The target is a HIT domain-containing protein from Methanosarcinaceae.

Target sequence: MDCIFCKIAKGEIPCFKVFEDGNHLAFLDISPCSDGHTVVIPKKHSVSFLDLNEKEAGELFSFVNAVSKKIYDPLSADGLTIGSNIYESAGQTVMHTHIHIIPRYEGDGGGSTHSVVCSAQSSDMNFLAQIHKKITESSRAE

Starting minibinder sequence: PSYEEKMEELREALRKNLYKALFVMLELIKGFDDKERIARDMVEVLRDVGADAMVDFAAAVFEKNGHPEYARKLRERWNQ

This is the structural model for those sequences.
Amino acid sequence: MDCIFCKIAKGEIPCFKVFEDGNHLAFLDISPCSDGHTVVIPKKHSVSFLDLNEKEAGELFSFVNAVSKKIYDPLSADGLTIGSNIYESAGQTVMHTHIHIIPRYEGDGGGSTHSVVCSAQSSDMNFLAQIHKKITESSRAE
Amino acid sequence: PSYEEKMEELREALRKNLYKALFVMLELIKGFDDKERIARDMVEVLRDVGADAMVDFAAAVFEKNGHPEYARKLRERWNQ
């Protein structure tokens, strides 16, 4: 496997380990967006969060919750932003499922999840209804 | 790719993506025989780029892959 996060999980590439269980590893991002920016990975290789089954996704986020609690108070964080970039169009550069935990501090100048995409979107109720229908009708037959 | 191309790839990665840089360090260590040359040249690249913080990571890649003697030599050269 030529994946850098797989190499980190195997111990071939160093990291600042934050927490670990049998199937997951958390380590500091070496290009952090904030003090304590942490990356959580499943040790088993997959490309993105969409590749996980329900059990895997649940266990991953249970671990993310534990890591979040572990780092929050020692860093005196004022909040957290948690997320995942899925595929290249959303900015994914390492093709191994990972969740970012980004501690937030009052005055850090960062935005919320609403500022990730810098474009005005329609709030027309008819358009929202069309989008809702597109999603729910595609899912029901399956 | 040649040794020189891989070393240039390291230089570029150190400016853009430090995880990629660590991966290229691993490829250098596994892909080429002259570990002393690799360690020496990595120090030169780290100095040129100003990536002081990556010195201990570079040494750790040597250590974790069976070359603690070259990790030590890398650190010694950096301090000269």

All structures here were predicted, and every binding outcome was computed from them rather than measured.

Swapping A60I into the starting design gave a weaker predicted binder. A60, in the binder's fourth helix, had rested against P14 in a target loop, and with isoleucine there the binder could not be placed reliably. The branched side chain may have needed more room than the proline allowed.

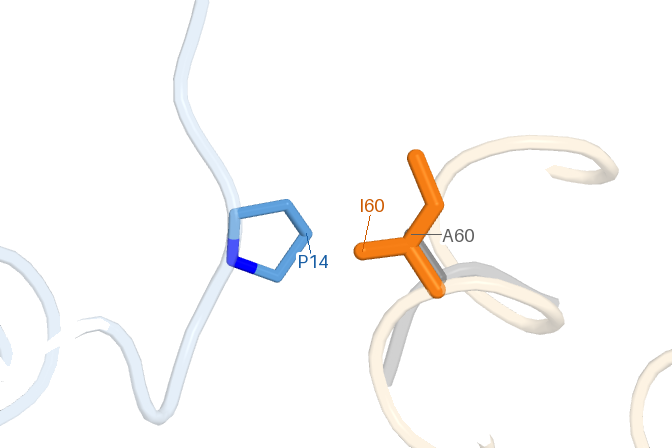
A60I beside target P14, with the old side chain in gray, the new one in orange and the target in blue. In every panel, a dashed line is a polar contact in that particular model; only those that persist from model to model count as bonds in the text.

Taken on its own, A60N appeared to disfavor binding in the prediction. Exchanging the methyl group next to target P14 for a polar amide again left the binding arrangement uncertain. Isoleucine and asparagine differ in polarity but are both larger than alanine, which suggested that size was the problem.

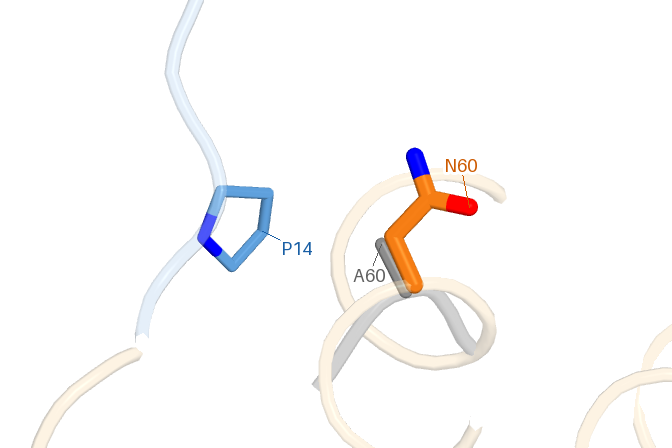
A60N beside target P14.

Engineered into the working design, still the starting sequence, V61D greatly loosened predicted binding. V61, also in the fourth helix, had packed against target P14, whereas the variant had no dependable position on the target. Burying a carboxylate against a nonpolar proline ring would probably cost hydration and return little.

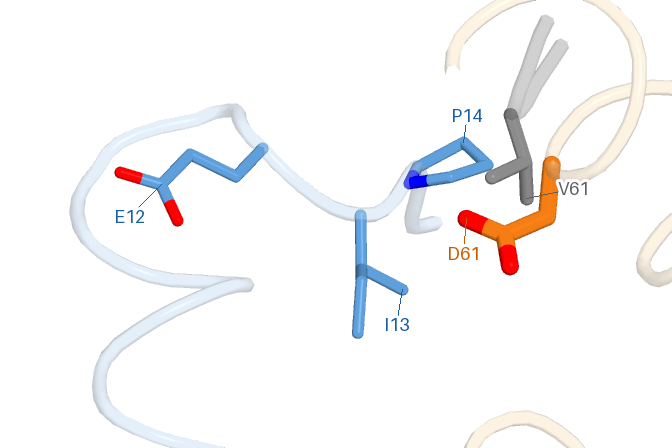
V61D with target E12, I13 and P14.

When Y19M was made, the binder was predicted to bind about equally well. From the second helix, Y19 had touched target I4, F5, I8, F27, D29 and I30 and hydrogen-bonded to the target backbone at L28 and I30. Methionine kept only the packing against I4, I8 and I30, so a flexible hydrophobic chain apparently could make up for the missing interactions. The working design retained tyrosine.

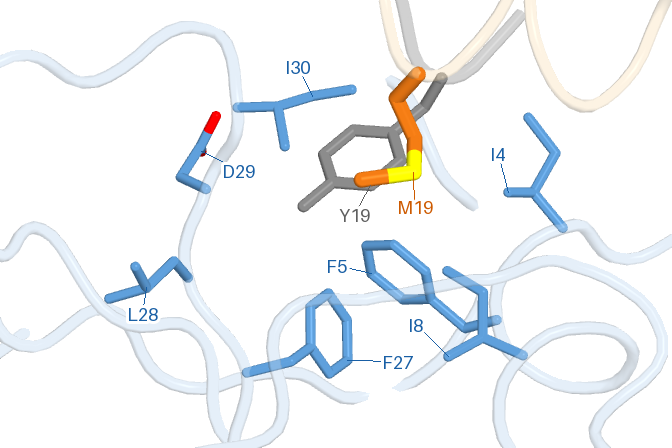
Y19M among target I4, F5, I8, F27, L28, D29 and I30.

Y19A pushed predicted binding sharply downward. No convincing complex emerged once the ring was cut back to a methyl group. Unlike methionine, alanine was presumably too short to reach into the hydrophobic patch around target I4, I8 and I30.

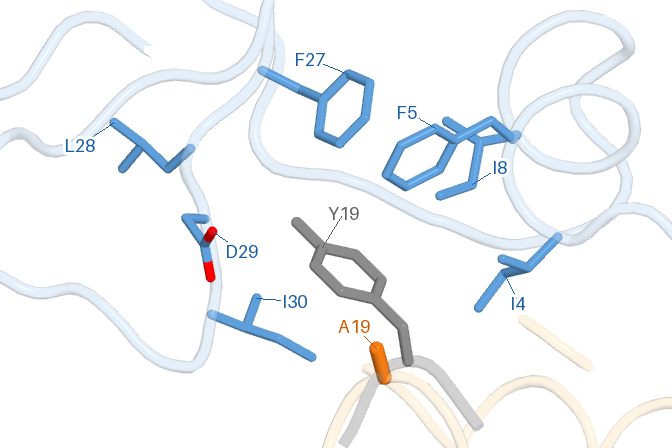
Y19A among target I4, F5, I8, F27, L28, D29 and I30.

With N65R swapped in, the design ended up a much weaker binder in the prediction. N65, in the fourth helix, had hydrogen-bonded to the backbone of target E12, and the variant's placement was unreliable. Arginine can also donate hydrogen bonds, but its length and charge may have been ill suited to a spot that fitted a short, neutral amide.

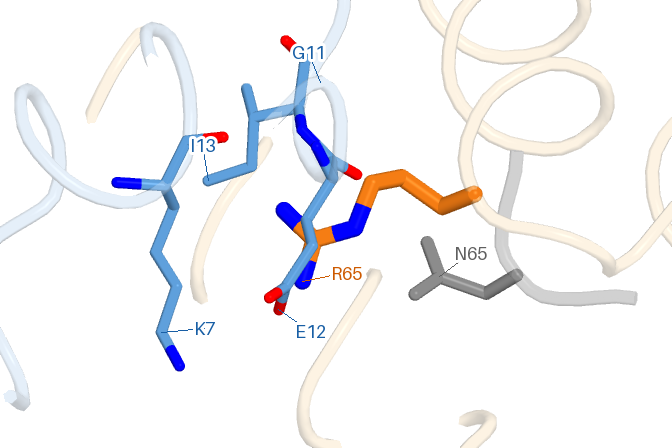
N65R overlaid on the earlier design's pose, near target K7, G11, E12 and I13.

By itself, L18V appeared to disfavor modelled binding. Both leucine and valine touched target I30 from this second-helix position, so the contacts alone did not explain the decline. The shorter valine may have fitted less snugly, and its beta-branching is generally less favorable in a helix.

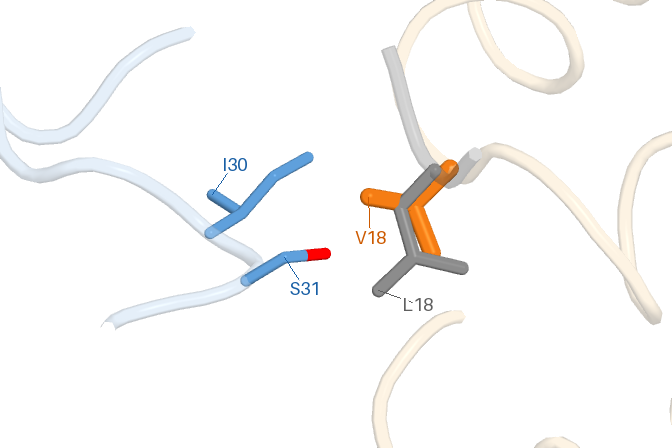
L18V beside target I30 and S31.

Built into the working design, V61F loosened computed binding severely. Valine's packing against target P14 gave way to a complex too uncertain to interpret. Since phenylalanine is also nonpolar, hydrophobicity alone seemed insufficient here, and the ring was probably too bulky.

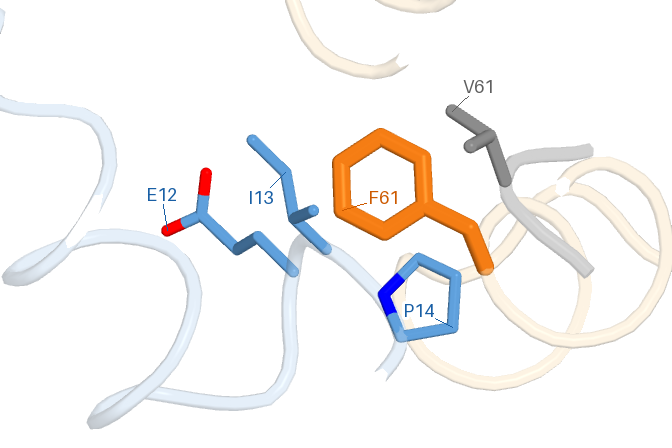
V61F overlaid on the earlier design's pose, near target E12, I13 and P14.

Once A60G was made, the binder was expected to bind the target better. Alanine had packed against target P14, while glycine only grazed it. Together with the isoleucine and asparagine results, this suggested that the helix sat best against the target loop with minimal bulk here, despite glycine's usual cost to helix stability. A60G was carried into the working design.

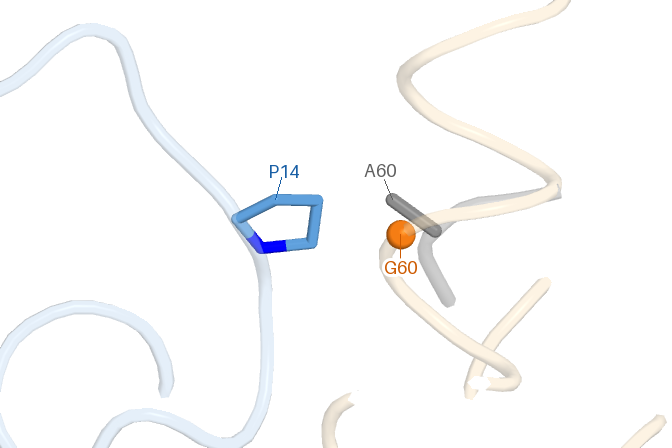
A60G beside target P14.

K30R moved predicted binding essentially nowhere. Lysine at this second-helix position formed a salt bridge with target E12 while lying near the positive charge of target K7. Arginine reproduced both the attraction and the likely repulsion, plausibly leaving the balance unchanged. The binder kept K30.

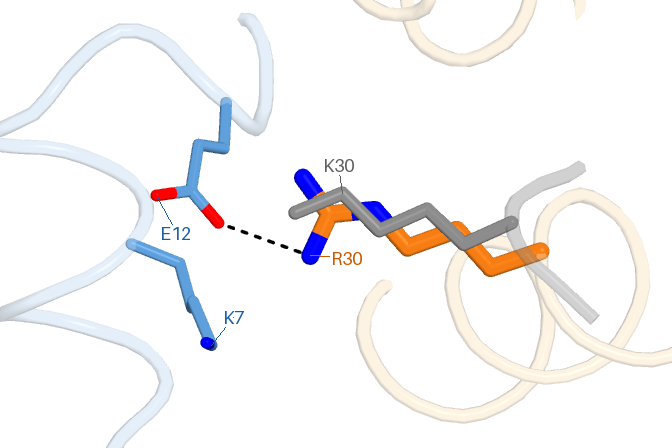
K30R with target K7 and E12.

As a lone replacement in the working design, Y19F appeared to disfavor predicted binding strongly. In that design, Y19 packed against target I4, F5, F27, D29 and I30, with hydrogen bonds to D29 and the I30 backbone. The phenylalanine variant had no trustworthy binding arrangement. Losing the hydroxyl may have mattered for a rigid ring of this shape, but methionine had managed without those bonds, so they could not be the whole explanation.

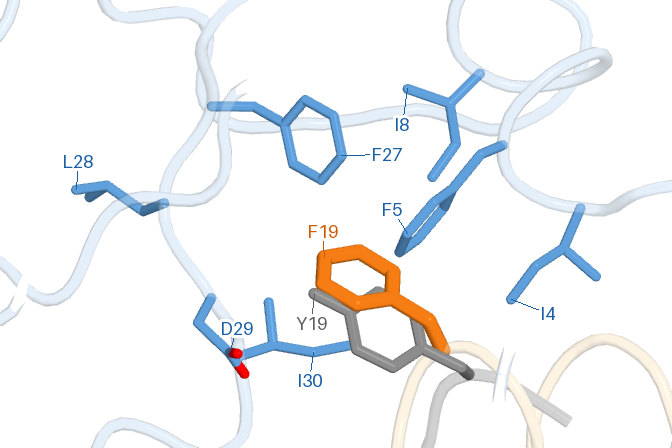
Y19F among target I4, F5, I8, F27, L28, D29 and I30.

Introduced into the working design, V61L greatly loosened modelled binding. Leucine kept valine's contact with target P14 and reached target I13 as well, so touching more of the target was no guarantee of improvement. The contacts did not account for the drop, although the aspartate, phenylalanine and leucine results together pointed to a need for valine's compact, nonpolar shape.

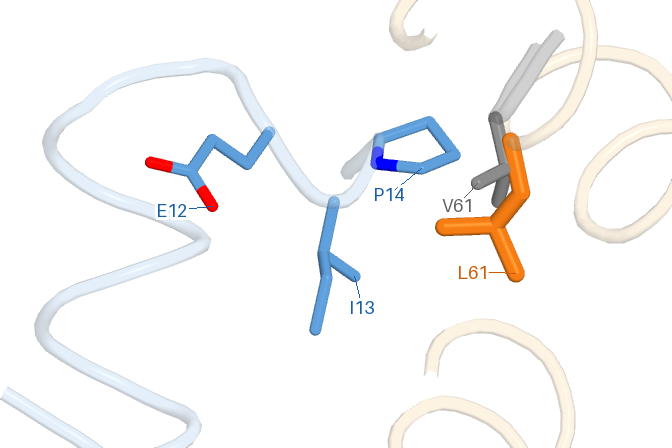
V61L with target E12, I13 and P14.

When F23L was made, the binder was predicted to bind better. F23, in the second helix, had lain against target D2, I4 and K7, whereas leucine in this variant packed only against D2. A smaller aliphatic side chain may have been easier to accommodate than an aromatic ring on this partly charged surface. F23L joined A60G in the working design.

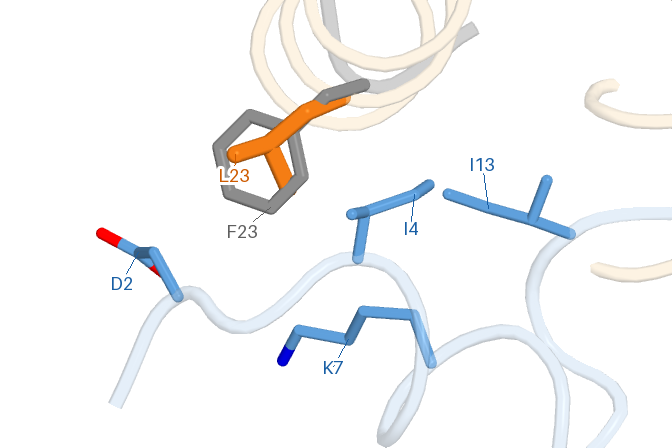
F23L with target D2, I4, K7 and I13.

Basically, E27A left computed binding where it was. E27, in the binder's second helix, had sat near the similarly negative target D2, and alanine made no consistent contact with the target. Any repulsion it removed was probably weak or screened by water. The replacement was not kept.

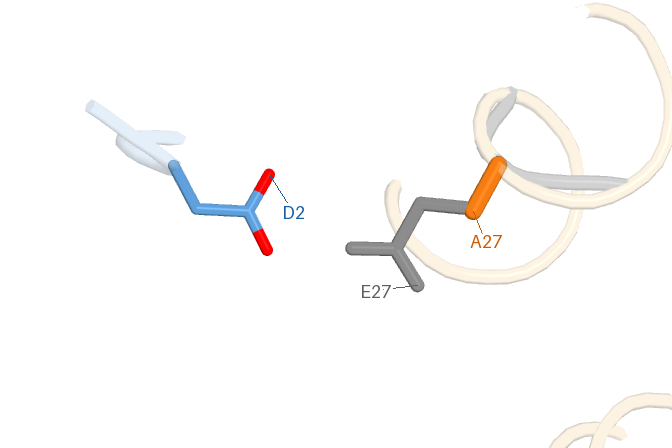
E27A near target D2.

Swapping in Y19W produced a stronger predicted binder. Tryptophan gave up tyrosine's hydrogen bonds to target D29 and the I30 backbone, but it preserved the packing against target I4, F5, F27, D29 and I30 and extended it to I8 and V94. The broad indole ring probably covered this largely hydrophobic patch well enough to outweigh the lost bonds. Y19W was carried forward with F23L and A60G.

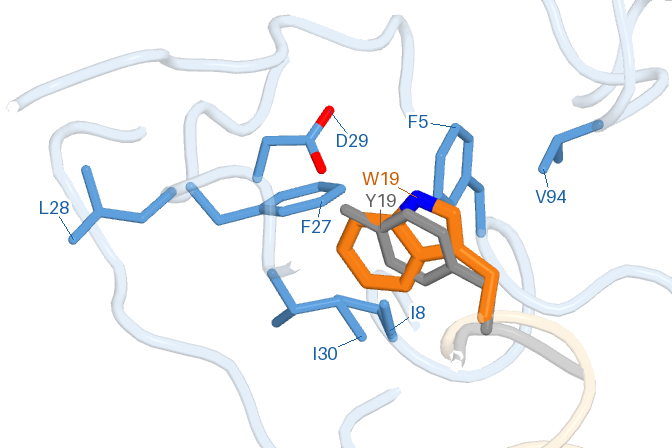
Y19W among target F5, I8, F27, L28, D29, I30 and V94.

Taken alone, L18D appeared to disfavor binding heavily in the prediction. Leucine had packed against target I30, but aspartate scarcely reached it, and binder L22 lost its own contact with I30. A short, charged side chain apparently disturbed the neighboring hydrophobic packing too. As with valine, the result suggested that leucine's nonpolar reach mattered.

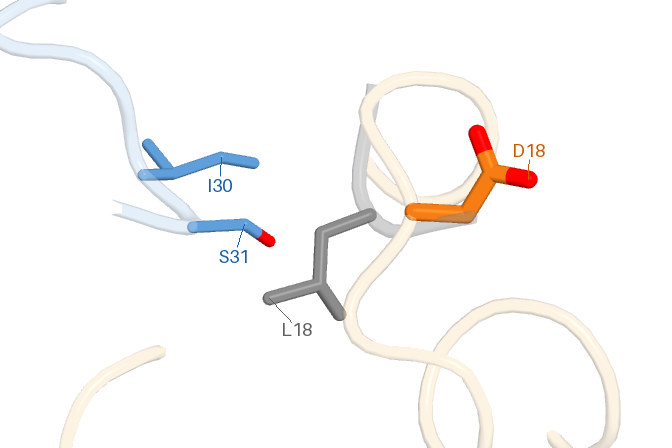
L18D beside target I30 and S31.

Engineered into the working design, L22S loosened predicted binding by a wide margin. From the second helix, L22 had spanned target I13 and I30, while serine touched only I13. The small polar side chain probably left a gap between the two isoleucines, and leucine stayed in place.

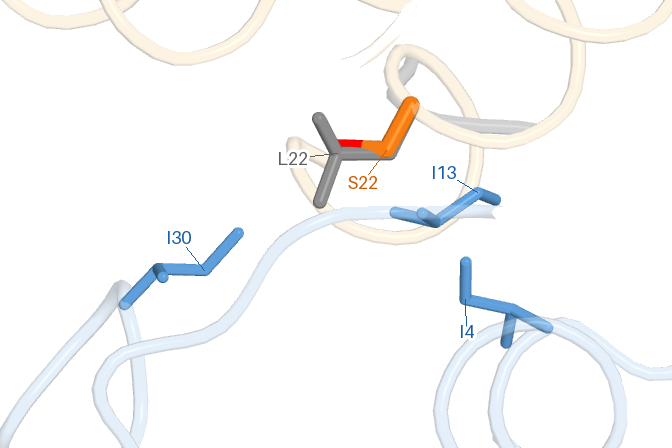
L22S with target I4, I13 and I30.

The best design overall combined Y19W, F23L and A60G. It was predicted to bind far better than the starting design, and its interface was modelled with confidence.

Final sequence: PSYEEKMEELREALRKNLWKALLVMLELIKGFDDKERIARDMVEVLRDVGADAMVDFAAGVFEKNGHPEYARKLRERWNQ

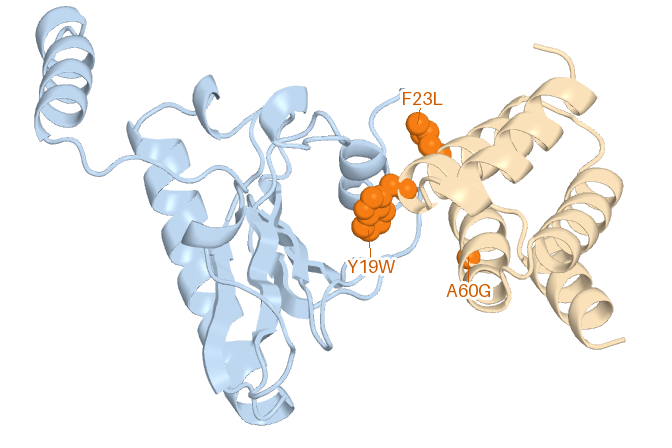
The whole final complex, with the target in pale blue, the binder in pale orange and the replacements Y19W, F23L and A60G as orange spheres.

Against this target, the predictions favored a hydrophobic face on the binder's second helix, centered on tryptophan at position 19 to cover target I4, F5, I8, F27, D29, I30 and V94. Tyrosine and methionine were workable there, while alanine and phenylalanine were strongly disfavored. Leucines at binder positions 18 and 22 completed the packing around target I30, and shorter or polar replacements fared poorly. Leucine was also preferred to phenylalanine at position 23, where it touched target D2 and I4 in the final complex. Nearby positions were more forgiving: binder position 30 paired with target E12 as either lysine or arginine, and position 27 accepted glutamate or alanine.

On the fourth helix, the predictions favored a close fit to the target loop from E12 to P14, with glycine at binder position 60, compact valine at 61 and asparagine at 65 for its backbone hydrogen bond. The interface also included binder L26 against target K7 and I13, binder F57 against target P14, F16 and I30, and binder K64 against target E12 and P14, though these positions were never varied. Added bulk or charge at binder positions 60, 61 and 65 was best avoided, as every such replacement tried lowered predicted binding.